# A helical minibinder against Cys-tRNA(Pro)/Cys-tRNA(Cys) deacylase

Target deacylase: MAKGVRTQAMRALDAKKVAYTVHTFDDSIRDAQQVAQTLGLPPEQVFKTLVLLREDDLLGRPFLLMVPANCEVDLRLVARELDLKGVRMASHMQAEKLTGLKVGGISALALLQKPFPVYLDRSAQAFEEILVSGGQRGVDLQLRVADLLQVTGAQWLNATQ

Starting minibinder, 70 residues: ESILERAKRVLKQIAEKVKTEEEFKFQINYIRVMFKDILAENGQDSEENLEELERLLDEGLAYFRRIHSQ

Folding the sequences together gives this model.
């Protein structure tokens, strides 16, 4: 157990005096739905962070989308909501190269120094707090949705119908 | 238009659109990742082409700095 680990995401939240709860788990667990099961939390409250690409628009930036662990992203819906011609998922290798983070540990809170546009699925409105990765495998952070939006600059998006 | 010509054109467009070197360097990394993949998907990821891509990225940064230094 990596007790006393202070991730870049935690440092960012501490600097902004944002309250959060640290959840630790075996760092071999990479799937957010398995994380929710291991922590005994609803899978709808544990969010995974995905790297999305704009099809045929290399002038636009790749962006981050937080969705519940038990949901699949509706890529056509995302494209429609953002008024884009098309959207696709970055491959695992692309996501790691673009973020510098491992899949299973990608976090908008660890990427505040990079100008990714950030979106949060509207399903988070059902909760006062949600869990997101702490920026490394084996660590999730639980914090108020309002604080997450403010710290990351995330915009609401309907991504999981 | 070749893949490398497209990379050069896109880099120039980005340099004219973004305002900070930090944002431009972010876009350079994105272009590097995407164009390496595009080259590979088209069977054009030779060492020569990958080296030329890196040269175009460096030229893009130099261009960005030139148009924003005056």
């Amino acid at each position: 157990m990596a007790k006393g680990v202070r991730t870049q995401a935690m440092r960012a939240l501490d600097a902004k005096k944002v309250a959060y709860t640290v959840h630790t788990f075996d760092d071999s667990i990479r799937d957010a739905q398995q994380v929710a099961q291991t922590l005994g939390l609803p899978p709808e409250q544990v969010f995974k962070t995905l790297v999305l690409l704009r099809e045929d628009d290399l002038l636009g930036r790749p962006f981050l989308l937080m969705v519940p662990a038990n949901c699949e992203v509706d890529l056509r819906l995302v494209a429609r909501e953002l008024d884009l011609k098309g959207v696709r998922m970055a491959s695992h290798m692309q996501a790691e190269k673009l973020t510098g983070l491992k899949v299973g540990g990608i976090s908008a809170l660890a990427l505040l120094q990079k100008p990714f546009p950030v979106y949060l699925d509207r399903s988070a409105q059902a909760f006062e707090e949600i869990l997101v990765s702490g920026g490394q495998r084996g660590v999730d952070l639980q914090l108020r949705v309002a604080d997450l939006l403010q710290v990351t600059g995330a915009q609401w998006l309907n991504a999981t119908q | 238009e070749s893949i490398l010509e497209r990379a050069k054109r896109v880099l120039k467009q980005i340099a004219e659109k973004v305002k900070t070197e930090e944002e431009f360097k972010f876009q350079i990394n994105y272009i590097r990742v995407m164009f390496k993949d595009i080259l590979a998907e088209n069977g054009q990821d030779s060492e020569e082409n990958l080296e030329e891509l890196e040269r175009l990225l460096d030229e893009g940064l130099a261009y960005f700095r030139r148009i924003h230094s005056q």

The site on the target comprised a loop from D57 to P62, another from Q113 to F116, a helical patch of Q94, K97 and L98, and the strand residues L53 and R88. The binder approached it mainly through helix 2, while helix 1 lay against target L58 and L59. All structures and outcomes described here came from computation, and none was measured in an assay.

Each trial made one change to the baseline, meaning the best design up to that point.

## The contact faces of the binder's helices

In the model, F26->V moved binding sharply downward from the starting design. Binder F26, on helix 2, had bridged two target loops, touching R61 and P62 in one and K114, P115 and F116 in the other. With valine the binder could not be placed reliably, perhaps because so short a side chain spanned that gap poorly.

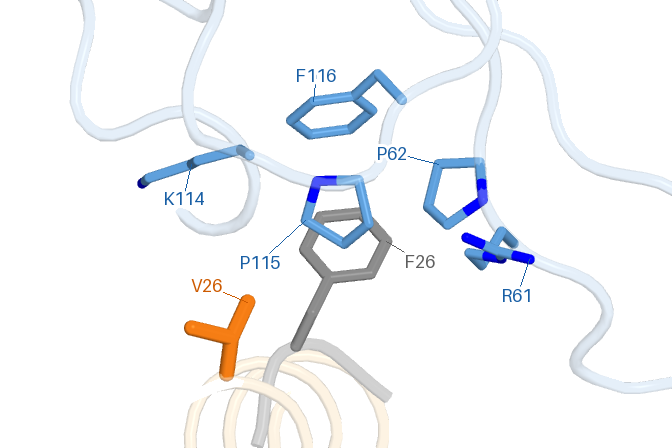
F26->V, with the old side chain in gray, the new one in orange, and target R61, P62, K114, P115 and F116 in blue. Each close-up shows one of several predicted models, with close polar atoms joined by dashes; the text follows the consensus of the predictions, so the two can differ.

Put briefly, the prediction for D37->H was far worse. Binder D37, further along helix 2, had formed a hydrogen bond with target Q94, whereas histidine only grazed Q94 and R88. Binder F26 also lost target K114, and binder V33 lost target K97, suggesting that the disturbance spread along the helix.

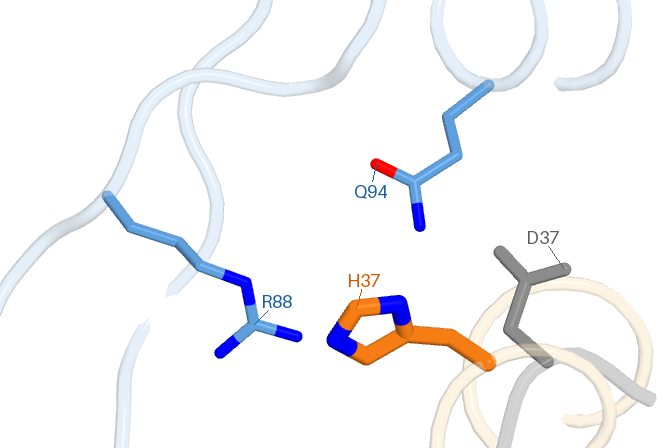
D37->H beside target R88 and Q94.

Predicted affinity after V33->N was severely compromised. This helix 2 valine had rested against target Q94, K97 and L98, and the variant yielded no dependable arrangement of the complex. A polar amide was probably a poor partner for the leucine and the aliphatic stems of its neighbours.

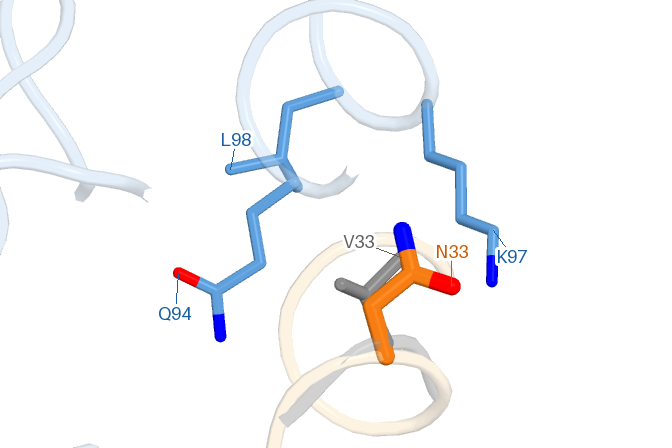
V33->N, laid onto the earlier design's pose, with target Q94, K97 and L98.

The helix 1 change V10->F was expected to weaken the complex. Both valine and phenylalanine touched target L58, so the ring gained no new partner, and the contacts did not explain the decline.

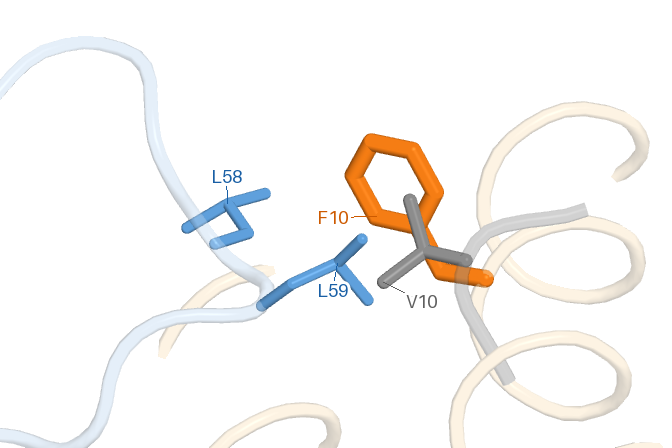
V10->F near target L58 and L59.

What F26->L did to modelled binding was reduce it greatly. The model gave no trustworthy placement for the variant. Leucine was still hydrophobic, so the fit between the target's loops seemed to depend on the size or flat shape of phenylalanine as well.

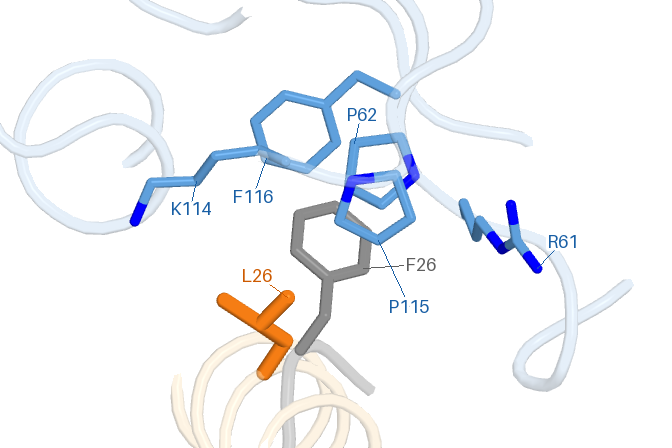
F26->L with target R61, P62, K114, P115 and F116.

Per the model, binding fell steeply after D37->N. Asparagine was close in size to the aspartate that had bonded to target Q94, yet the binder's position became uncertain. Together with the histidine trial, this suggested a need for the carboxylate, a strong hydrogen bond acceptor.

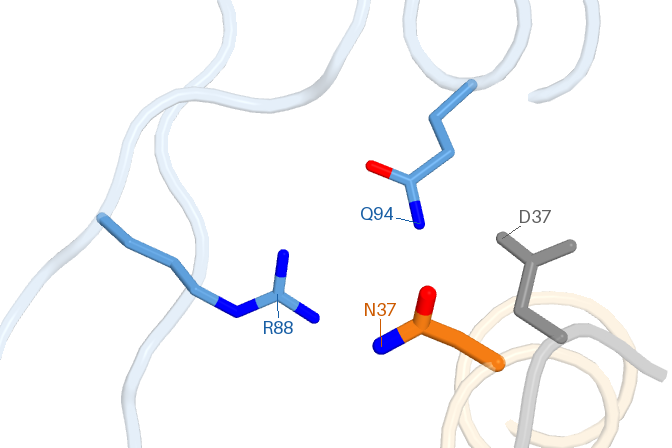
D37->N beside target R88 and Q94.

The computed verdict on F26->Y was much worse. Tyrosine kept target K114, P115 and F116 and formed a hydrogen bond to the backbone of L98, but gave up R61 and P62. Binder Q27 also lost its bond to the backbone of target L59. Accommodating the hydroxyl may have drawn the binder away from that loop. The starting design remained the baseline.

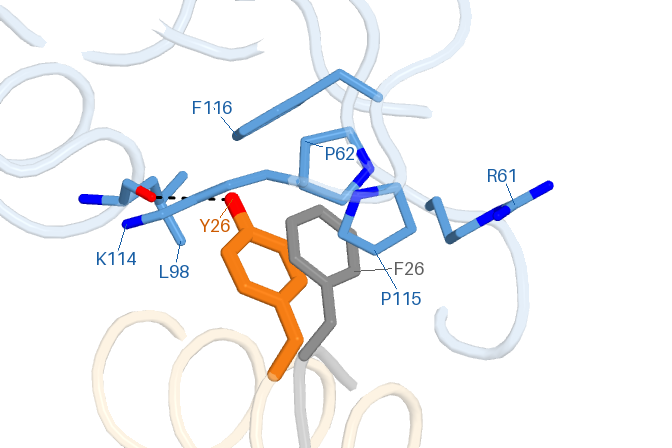
F26->Y among target R61, P62, L98, K114, P115 and F116.

## The binder's loop and its flanks

Predicted affinity after V18->Y was improved, and this variant became the baseline. Valine, in the binder's loop, had made no lasting contact, while tyrosine reached the backbone of target L59 with a hydrogen bond. Binder K17 now leaned on L59 too, and binder Q27 added bonds to the backbones of target L58 and G60. The long side chain with its polar tip apparently helped seat this whole region.

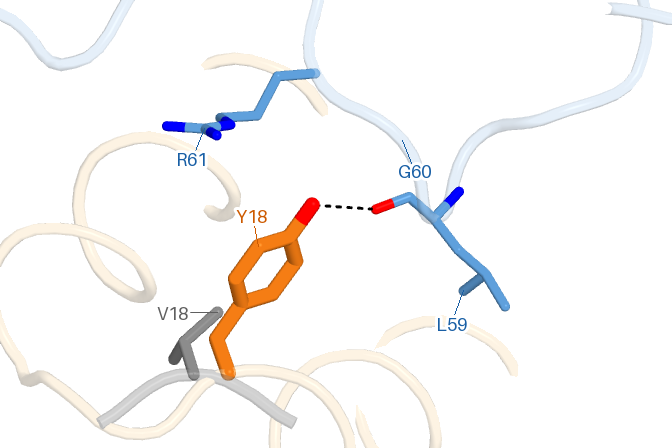
V18->Y beside target L59, G60 and R61.

E22->F was expected to leave the complex about as stable as before, and was not kept. On binder helix 2, glutamate had only brushed target Q113, while phenylalanine lay against Q113, K114 and P115. The added contact brought no evident benefit.

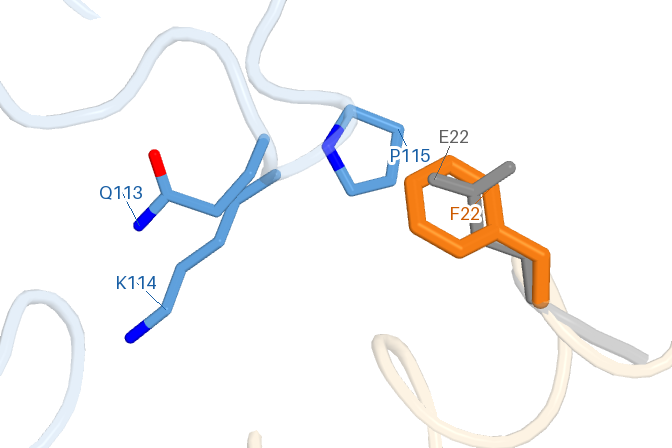
E22->F with target Q113, K114 and P115.

The helix 1 change I14->A did essentially nothing to predicted binding, and the baseline kept isoleucine. Alanine retained little of the contact with target L59. Binder K17 exchanged its packing against L59 for a backbone hydrogen bond, and target R61 lost binder Q27 but gained a salt bridge to binder E23. These shifts may have offset one another.

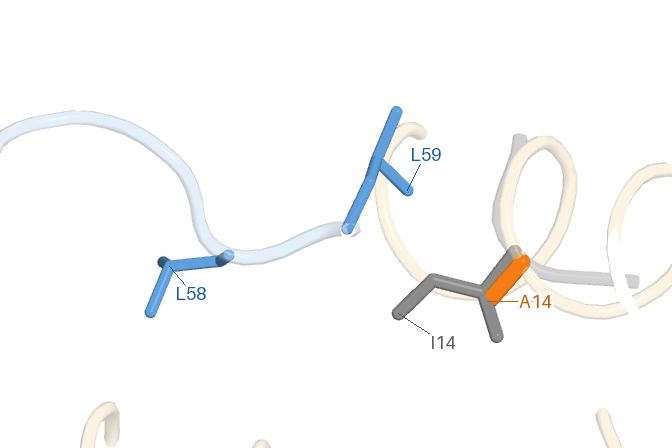
I14->A near target L58 and L59.

## The middle of helix 2

Modelled binding dropped far below the baseline with V33->L. Leucine held target K97 and L98 but lost Q94, and a new salt bridge between binder E23 and target R61 did not compensate. Given the earlier result with asparagine, the position appeared to need a side chain both compact and nonpolar.

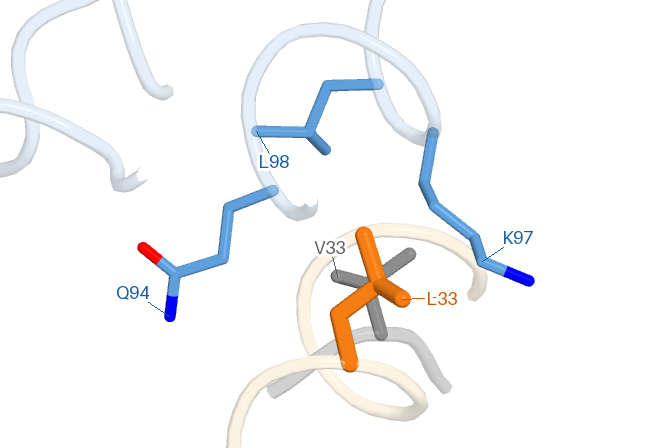
V33->L against target Q94, K97 and L98.

In short, F26->Q was predicted to be far worse. Of the target residues that had surrounded the ring, glutamine kept only P115. A flexible, polar side chain presumably could not replace a broad hydrophobic face.

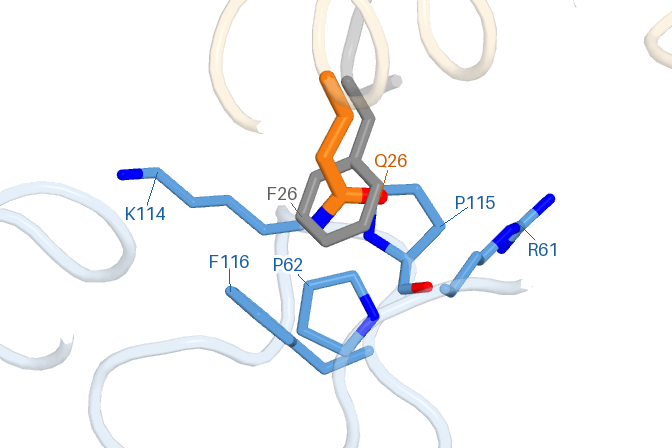
F26->Q with target R61, P62, K114, P115 and F116.

Computed affinity was compromised by I31->W. Binder I31 had touched target L58, whereas tryptophan found no steady partner on the target. Binder K17 gained a bond to the backbone of target L59, but binder I14 lost L59 and binder Q27 lost target R61. The bulky indole may have shifted how the helices met this loop.

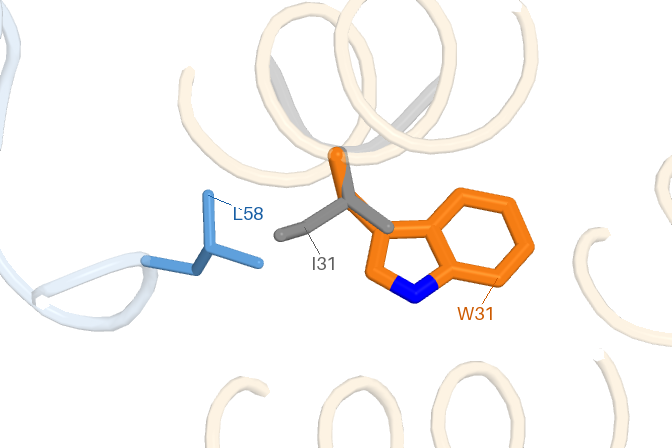
I31->W near target L58.

F26->V, tried again on the baseline carrying Y18, was expected to weaken the complex greatly. This time valine could be placed, touching target K114, P115 and F116 but missing R61 and P62. Binder E22 and E23 picked up target P115, and binder N29 bonded to the backbone of target K97, while binder Q27 lost its bond to target L59. The pattern supported the idea that position 26 had to engage both loops.

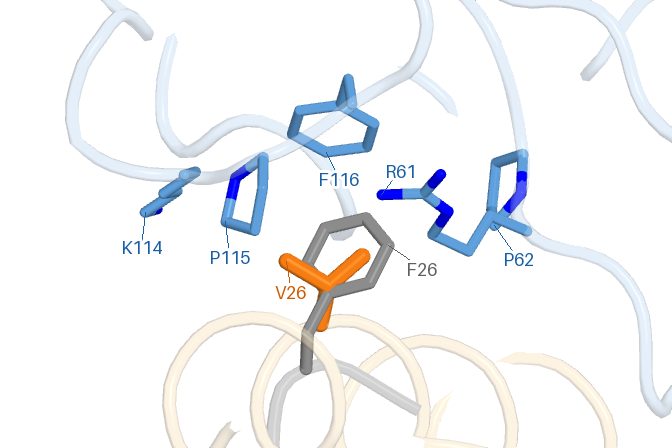
F26->V among target R61, P62, K114, P115 and F116.

## Around target L59

The effect of Y18->W on predicted binding was to reduce it. Tryptophan rested against target R61 but lacked the tyrosine's hydrogen bond to the L59 backbone, and binder K17 lost L59 as well. An aromatic ring alone seemed insufficient in the binder's loop, which pointed to a role for the hydroxyl.

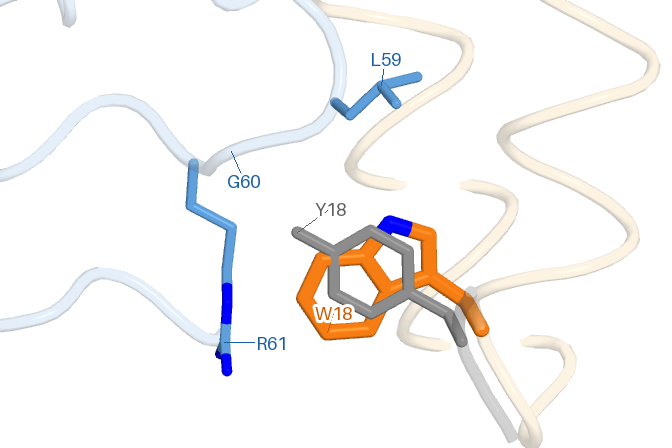
Y18->W beside target L59, G60 and R61.

According to the model, I14->W moved binding downward. Where isoleucine had touched target L59, tryptophan covered L58, L59 and G60 and bonded to the L58 backbone. L59 now met binder Y30, M34 and F35, but lost binder Q13, K17 and the hydrogen bond from Y18. Since alanine had been tolerated here, the likely problem was excess bulk displacing useful contacts.

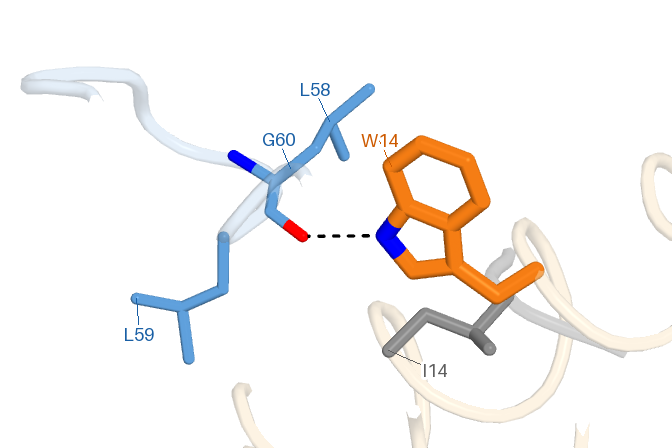
I14->W with target L58, L59 and G60.

In a word, the prediction for Q27->M was better, and the change was kept. On binder helix 2, glutamine had bonded to the backbones of target L58, L59 and G60 and touched R61. Methionine gave up those bonds and lay against L59 and R61, while binder Y30 lost target L53. One possible reason was that the amide's bonds scarcely repaid the cost of shedding water, whereas methionine could bury nonpolar surface cheaply.

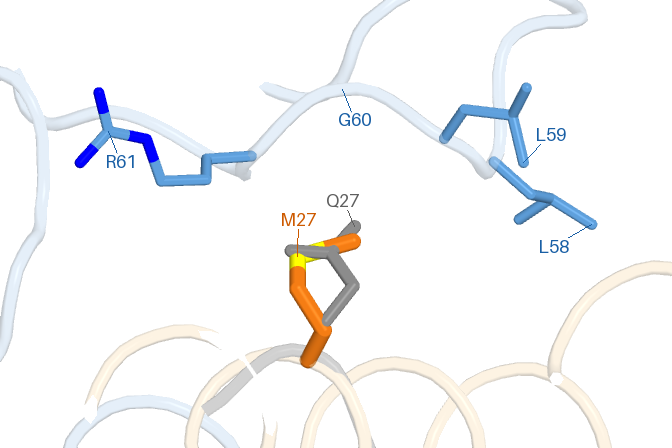
Q27->M beside target L58, L59, G60 and R61.

## The interface as a whole

The highest-ranked design carried V18->Y and Q27->M, and its predicted binding was far better than that of the start, with a confidently modelled interface.

Final sequence: ESILERAKRVLKQIAEKYKTEEEFKFMINYIRVMFKDILAENGQDSEENLEELERLLDEGLAYFRRIHSQ

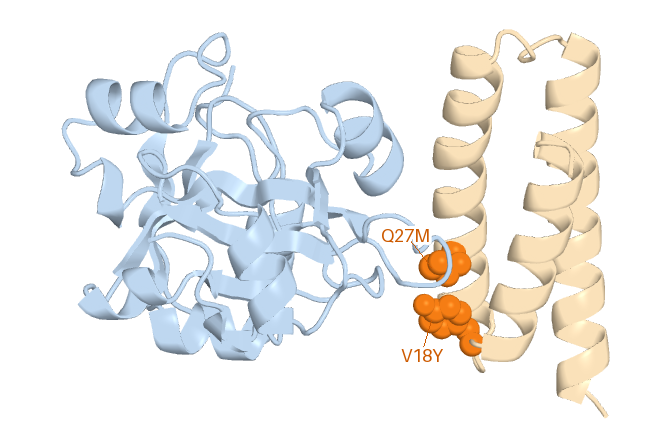
The final complex, with the target in pale blue, the binder in pale orange, and the changed side chains Y18 and M27 as orange spheres.

The predictions favored a largely hydrophobic face on binder helix 2, with phenylalanine at 26 spanning the two target loops, a compact valine at 33 against the helical patch, and aspartate at 37 bonding to target Q94. Around target L59, they favored tyrosine at binder position 18 to reach the backbone and methionine at 27 for nonpolar contact. Binder Y30, M34 and F35 surrounded target L58, though they were never varied.

The predictions disfavored smaller or more polar side chains at binder position 26, even tyrosine, along with asparagine or leucine at 33 and histidine or asparagine at 37. They also went against phenylalanine at 10 and tryptophan at 14, 18 and 31, while alanine at 14 and phenylalanine at 22 made little difference. On this surface, the model preferred a close match of shape and polarity to added bulk.